# Substitutions in a minibinder against a Rheinheimera ferric uptake regulator family protein

Target sequence: MTKNRKQVMALLQTKNTAMSAYEVIAAMQQEYDVNLHPMAAYRALDFLLQMHCVLHLRTINKFLYIDGQQHCFWQVFICDNCRQIEKYPLPATIARPMLQHTGSAFQTKDLHIELHGLCKNCCDVPHT

Starting binder sequence: PKEIDIFVKAEQKREGDDVYIYVYAYVTVDDEDKLYEATFYPKEIKDLFEVIMKAIKEVLKKADN

Computed backbone of the complex, before any changes:
């Protein structure tokens, strides 16, 4: 794994938040003094996706670190107000019944669920 | 067997005083790059997971044709 790929993974892991490709580029300049070209950023992110080290959060177009050693599916909650993100592994005891009707015709490669709503802090909206 | 990727989006939307949950399920089949879609519009937010399961099952039925 290249130096840039290791650094991008470390940023995503350490910040423990979802980052866009643009945010990754900016953080690489700030944290590592590396001017990462956009195409190199997308190549690093695509590599990490293929290695199951990150999730692409499709509804917000950002990338979130996950433990690449886990073999599970993921549920991700995204607060529509503050963008707080919570990730939860989808247990096999739940996932397998969901996929049972796919039988011999299909083999599920990936299942991922993005949930949008308001977190507890944003549900208790203070008046200004 | 064909490989599939399943993506589900569930979102809360407000329309006036009413709150709605929209569930969108998508299946991609790698051989044909096809996208199948189903949307559910439950009246209440009692069992979001059950609604998600229904959406997945509906989309997989479409993809299995």
């Amino acid at each position: 794994m290249t130096k840039n790929r290791k650094q991008v993974m470390a940023l995503l892991q350490t910040k423990n938040t979802a980052m866009s490709a643009y945010e990754v580029i900016a953080a690489m300049q700030q944290e590592y003094d590396v001017n990462l070209h956009p195409m190199a950023a997308y190549r690093a992110l695509d590599f990490l996706l293929q290695m199951h080290c990150v999730l692409h959060l499709r509804t917000i177009n950002k990338f979130l670190y996950i433990d690449g050693q886990q073999h599970c599916f993921w549920q991700v909650f995204i607060c529509d107000n503050c963008r707080q993100i919570e990730k939860y592994p989808l247990p096999a005891t739940i996932a397998r019944p969901m996929l049972q009707h796919t039988g011999s015709a299909f083999q599920t490669k990936d299942l991922h669920i993005e949930l949008h709503g308001l977190c507890k802090n944003c549900c208790d909206v203070p008046h200004t | 067997p064909k490989e599939i990727d399943i993506f589900v989006k569930a979102e809360q939307k407000r329309e006036g005083d009413d709150v709605y949950i929209y569930v969108y399920a998508y299946v991609t089949v790698d051989d044909e790059d096809k996208l199948y879609e189903a949307t559910f519009y439950p009246k209440e937010i009692k069992d979001l997971f059950e609604v998600i399961m229904k959406a997945i099952k509906e989309v997989l039925k479409k993809a299995d044709n």

All structures and effects described here were computed, and none rests on a binding measurement.

## 1. E11A and K57R

With E11A and K57R, the binder scored level with the starting design, which remained the working design. Alanine at position 11, in the binder's first strand, gave up most of the glutamate's contact with target H116. In the binder's helix, arginine lay against target H101 as lysine had, preserving a long, positively charged side chain.

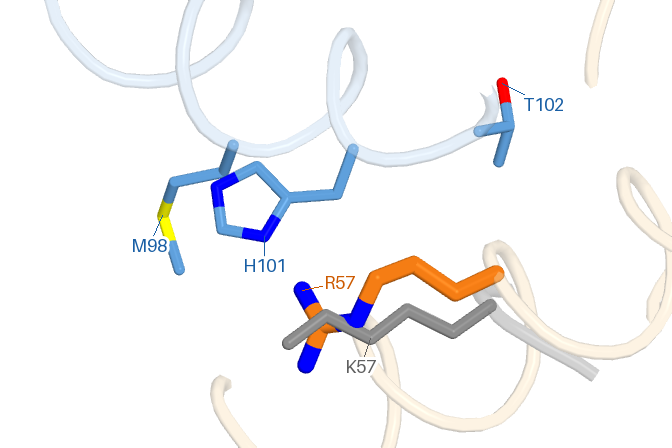
K57R beside target M98, H101 and T102, with the old side chain in gray, the new one in orange and target residues in blue. Here and below, any dashes link polar atoms that lie close in one sampled model; the description keeps to bonds found in a majority of the models.

## 2. F7Q

F7Q was predicted to destabilize the complex severely and was discarded. F7, in the binder's first strand, had rested against target R58, H112 and E114, whereas the variant could not be placed reliably on the target. Although those target residues are polar, their carbon chains and the histidine ring offer surface for nonpolar packing, which glutamine probably covered poorly.

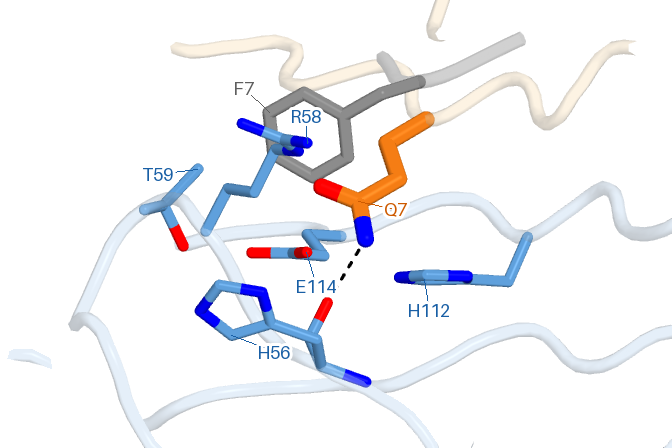
F7Q with target R58, H112 and E114.

## 3. K2Y and V8P

Predicted affinity decreased sharply with K2Y and V8P, and the pair was dropped. Both positions had helped pair the binder's first strand with the target through backbone hydrogen bonds, K2 to target A105 and Q107, and V8 to H112 and E114. Their side chains had met target F106 and I113, respectively. The variant had no dependable binding geometry. Proline lacks the amide hydrogen needed for this pairing, making V8P the likelier cause, though it was not tested alone.

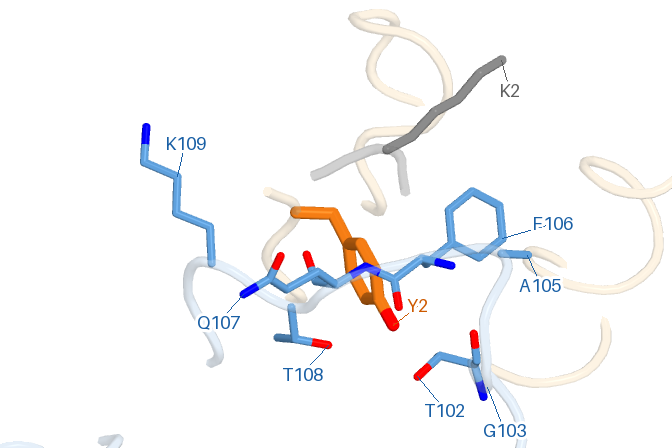
K2Y near target A105, F106 and Q107, with the variant superimposed on the earlier design's pose.

## 4. E3N, V8Y and A63V

The variant carrying E3N, V8Y and A63V scored far below the working design and was not kept. Its placement was too uncertain to assign contacts. Beforehand, binder E3 had only grazed target Q107 and K109, and helical A63 had only grazed F106, while V8 sat within the paired strand beside target I113. A bulky tyrosine may have crowded that site, but the three effects could not be separated.

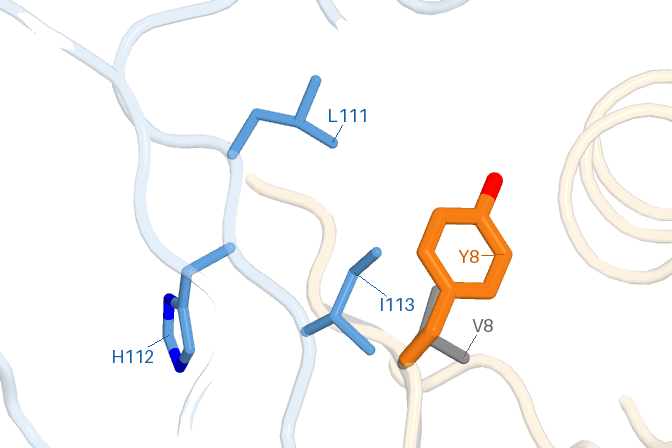
V8Y with target L111, H112 and I113.

## 5. D5Y, F7S and D64Y

Combining D5Y, F7S and D64Y gave what was expected to be a much weaker binder, so the working design stood. Binder D5 had hydrogen-bonded to the backbone of target D110 despite their like charges, and D64, at the end of the helix, had contacted target F106. No credible pose emerged for the variant. Replacing F7 with small, polar serine could have been enough, given the result for F7Q, although either tyrosine may have contributed.

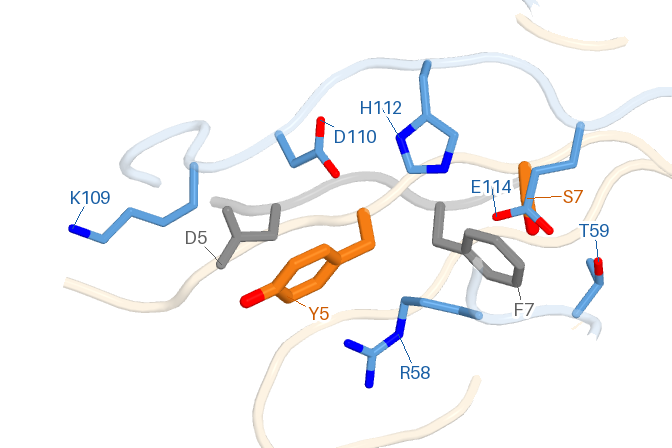
F7S and D5Y with target R58, D110, H112 and E114.

## 6. P1R

P1R left predicted affinity essentially unchanged and was not adopted. Proline at the binder's N-terminus had lain against target F106 and Q107, whereas arginine contacted A105. The chain end apparently could exchange one set of neighbours for another at little cost.

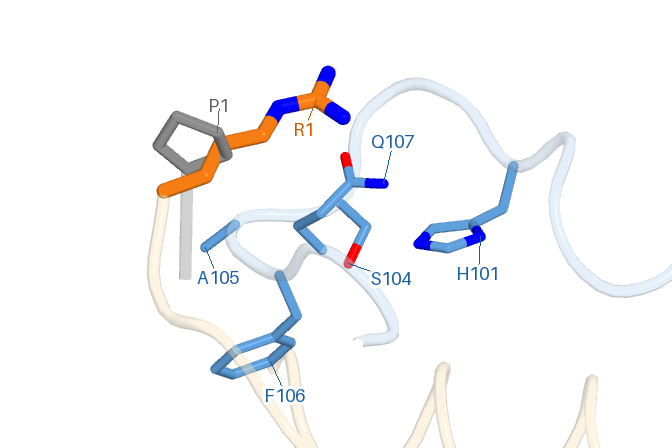
P1R with target A105, F106 and Q107.

## 7. M53G

M53G was predicted to stabilize the complex, and this variant became the working design. M53, in the binder's helix, had leaned on target M98, which glycine hardly reached. The contacts did not explain the gain, and glycine usually makes a helix less stable. One possibility was that removing the side chain let the two helices settle together more comfortably.

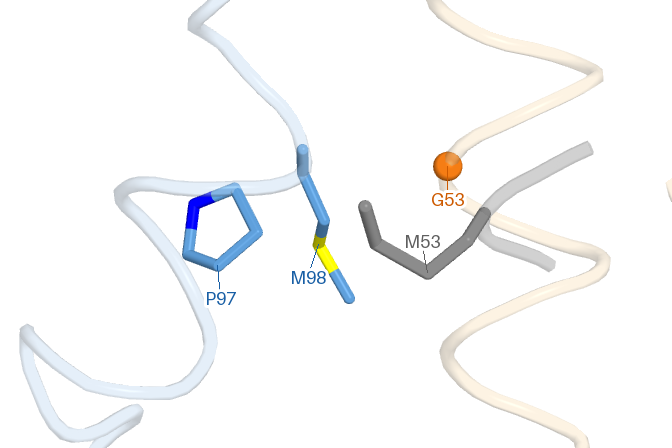
M53G with target P97 and M98.

## 8. F49H and I52M

Predicted affinity increased with F49H and I52M, and both helix substitutions were carried forward. F49 had contacted target Q75, L90, I94 and M98. Histidine lost L90 but kept the others and added a hydrogen bond to Q75, as might suit a polar ring at the edge of a hydrophobic patch. M52 touched target M98 and I113 as isoleucine had, while binder V8 lost its contact with I113. The hydrogen bond was a plausible source of the gain, but methionine's flexibility could also have helped.

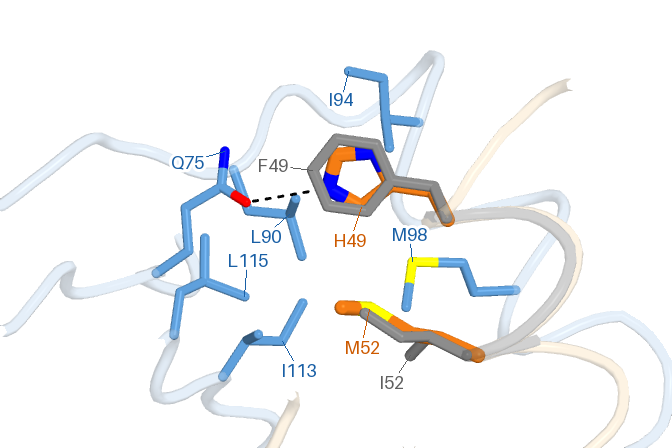
F49H and I52M with target Q75, L90, I94, M98 and I113.

## 9. K57G

The K57G variant scored about the same as the working design, and lysine was retained. Glycine removed nearly all contact between this helix position and target H101. Together with the earlier tolerance of arginine, this suggested that the contact contributed little.

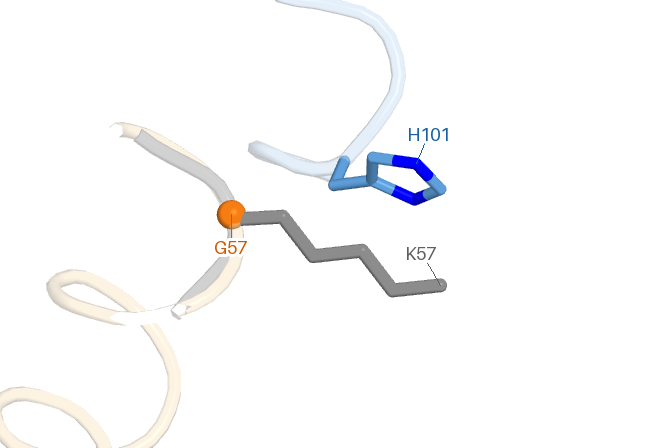
K57G with target H101.

## 10. D5H and I6T

D5H and I6T together were expected to make a weaker binder and were set aside. H5 removed the like-charge pairing with target D110, hydrogen-bonded to that residue and also touched K109. T6 preserved the backbone bonds to target D110 and H112 and the contact with L111, but lost isoleucine's contact with T108. Elsewhere, the binder gained contacts with target H116 and L90 and lost some with F106, E114 and H101. Poorer packing by the smaller, more polar threonine may have outweighed any benefit at position 5, though neither substitution was isolated.

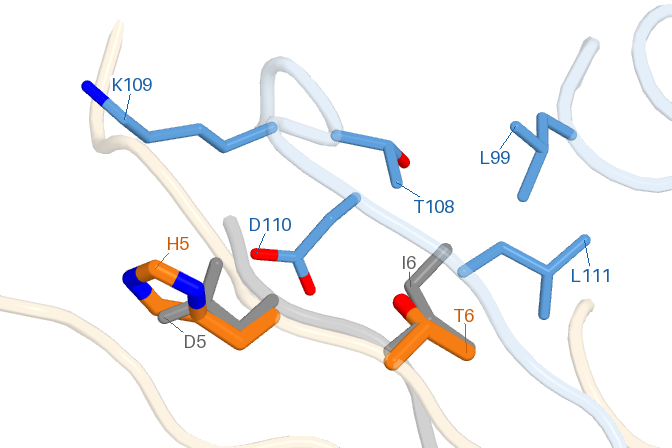
I6T and D5H with target T108, K109, D110 and L111.

## 11. F7L and H49Y

F7L with H49Y had no appreciable effect on predicted affinity, and the working design was unchanged. Leucine met the same target residues as phenylalanine: R58, H112 and E114. Set against glutamine and serine, this suggested that position 7 needed hydrophobic bulk but not necessarily an aromatic ring. Y49 kept the hydrogen bond to target Q75 and the contacts with I94 and M98, while its packing shifted from Q75 to L90 and I113. Binder K9 also reached target H116.

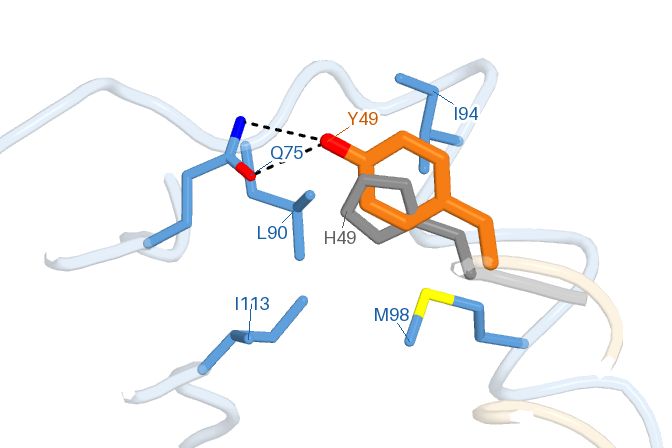
H49Y with target Q75, L90, I94, M98 and I113.

## 12. H49Y

On its own, H49Y was predicted to bind about as well as the working design and was not taken up. Tyrosine reproduced histidine's hydrogen bond to target Q75 and its packing with Q75, I94 and M98, and added L90. Either polar ring therefore seemed suitable. The result also made it unlikely that H49Y had masked a large penalty from F7L.

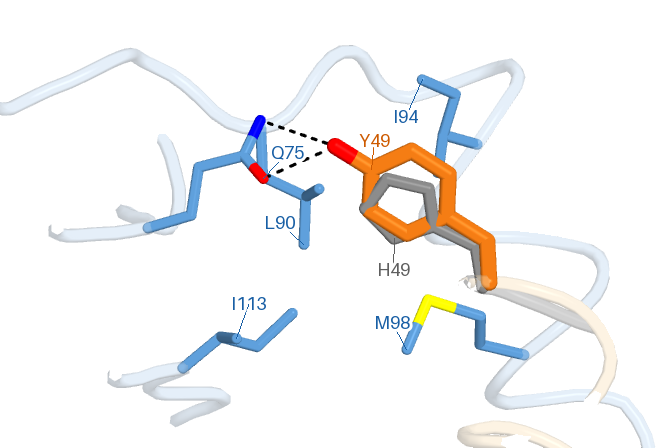
H49Y with target Q75, L90, I94 and M98.

## 13. K9R

K9R scored neither above nor below the working design to any clear degree, so lysine stayed. Both side chains extended from the binder's first strand to target T59. Arginine's additional hydrogen-bonding groups found no new partner on the target, consistent with the neutral result.

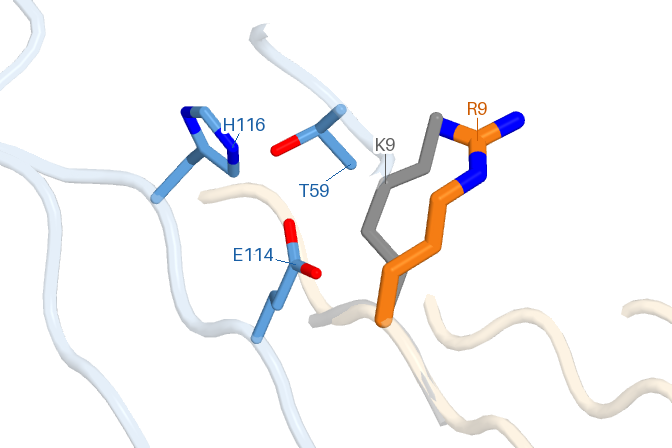
K9R with target T59, E114 and H116.

## 14. E3P, K9V and A10V

The variant with E3P, K9V and A10V was expected to be a stronger binder and replaced the working design. P3 settled against target K109, which glutamate had only brushed. V9 maintained the contact with target T59, and V10 added one with L115 while preserving the backbone bonds to E114 and H116. Binder D5 also no longer lay close to the like charge of target D110.

Valine favors strand conformations and supplies nonpolar surface, so both valines may have supported the pairing. Proline was probably tolerated because position 3, unlike position 8, made no backbone hydrogen bonds to the target. The gain could not be assigned to any one substitution.

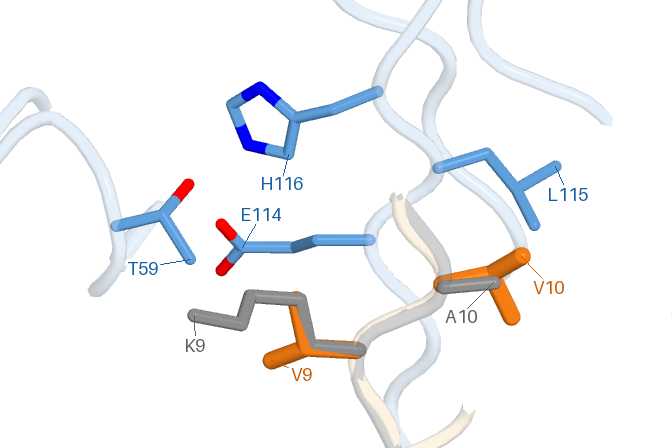
A10V and K9V with target T59, E114, L115 and H116.

## 15. I4Q, M52F and K57T

I4Q, M52F and K57T were together predicted to destabilize the complex greatly, and none was retained. Q4 lost isoleucine's packing with target F106 and T108 and its backbone bond to Q107, keeping only the bond to K109. Binder P1 lost its contacts with target F106 and Q107, K2 lost its bond to A105, and D5 again approached D110, all suggesting that the start of the strand had loosened. A new contact between binder E11 and target H116 did not compensate.

In the helix, F52 kept target M98 but lost I113, and T57 scarcely reached H101. Since position 57 had tolerated glycine, the substitutions at positions 4 and 52 were the more likely causes.

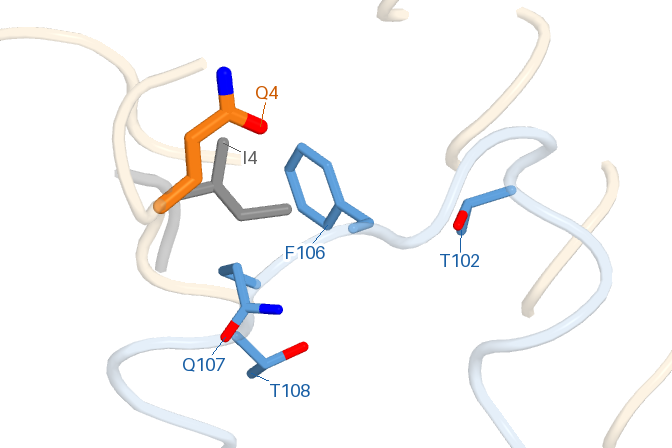
I4Q with target T102, F106, Q107 and T108.

## 16. D31I, M52G and L60V

A large decrease in predicted affinity accompanied D31I, M52G and L60V, which were discarded. Binder loop position 31 made no persistent target contact with either side chain. G52 lost methionine's contact with target M98 and nearly all contact with I113. L60 had rested against target T102 and F106, whereas valine only skimmed H101. Binder H49 also lost its hydrogen bond to Q75 and its contact with M98, and D64 lost F106. A cavity at position 52, or a poor fit of β-branched valine in the helix, may have unseated the helix from the target.

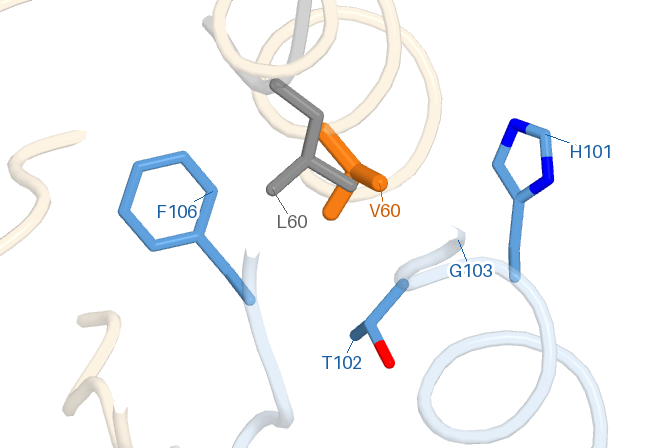
L60V with target H101, T102 and F106.

## 17. L60A

The L60A variant scored above the working design and succeeded it. Despite its smaller size, alanine kept leucine's contacts with target T102 and F106. Elsewhere, binder I4 gained a contact with target T102, E11 with H116, and H49 with L90. Alanine suits a helix and may have allowed a closer fit. The result suggested that lost bulk at position 60 had not been the problem in the variant containing L60V.

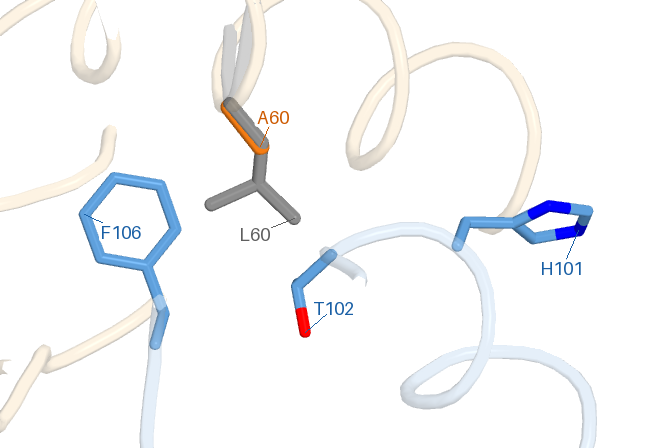
L60A with target H101, T102 and F106.

## Final design and target preferences

The best design overall was variant 17, which carried E3P, K9V, A10V, F49H, I52M, M53G and L60A. It had a confidently modelled interface and was expected to be a much stronger binder than the starting design.

Final binder sequence: PKPIDIFVVVEQKREGDDVYIYVYAYVTVDDEDKLYEATFYPKEIKDLHEVMGKAIKEVAKKADN

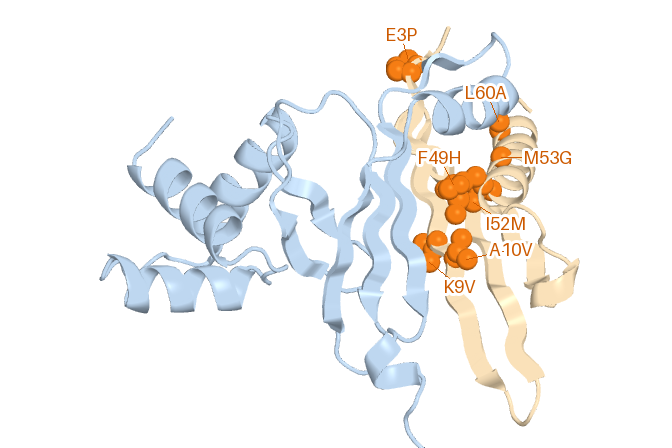
The final complex, with the target in pale blue, the binder in pale orange and side chains that differ from the start as orange spheres.

The predictions favored a binder strand paired with the target from A105 to H116, through backbone hydrogen bonds at binder positions 2, 4, 6, 8, 10 and 12. The preferred side chains were hydrophobic: I4 against target T102, F106 and T108, I6 against T108 and L111, and valines at positions 8 to 10. The clearest requirement was at position 7, where phenylalanine or leucine covered target R58, H112 and E114.

On the binder's helix, the predictions favored histidine or tyrosine at position 49, able to hydrogen-bond to target Q75 while contacting I94 and M98. Methionine at position 52 fitted against target M98 and I113. Small residues were preferred at position 53, near target M98, and at position 60, near T102 and F106. Positions 1 and 57 appeared permissive.

The predictions argued against a polar side chain at binder position 7. More tentatively, because these changes were seen only in combinations, they also disfavored polar residues at positions 4 and 6, proline or tyrosine at 8, glycine or phenylalanine at 52, and valine at 60.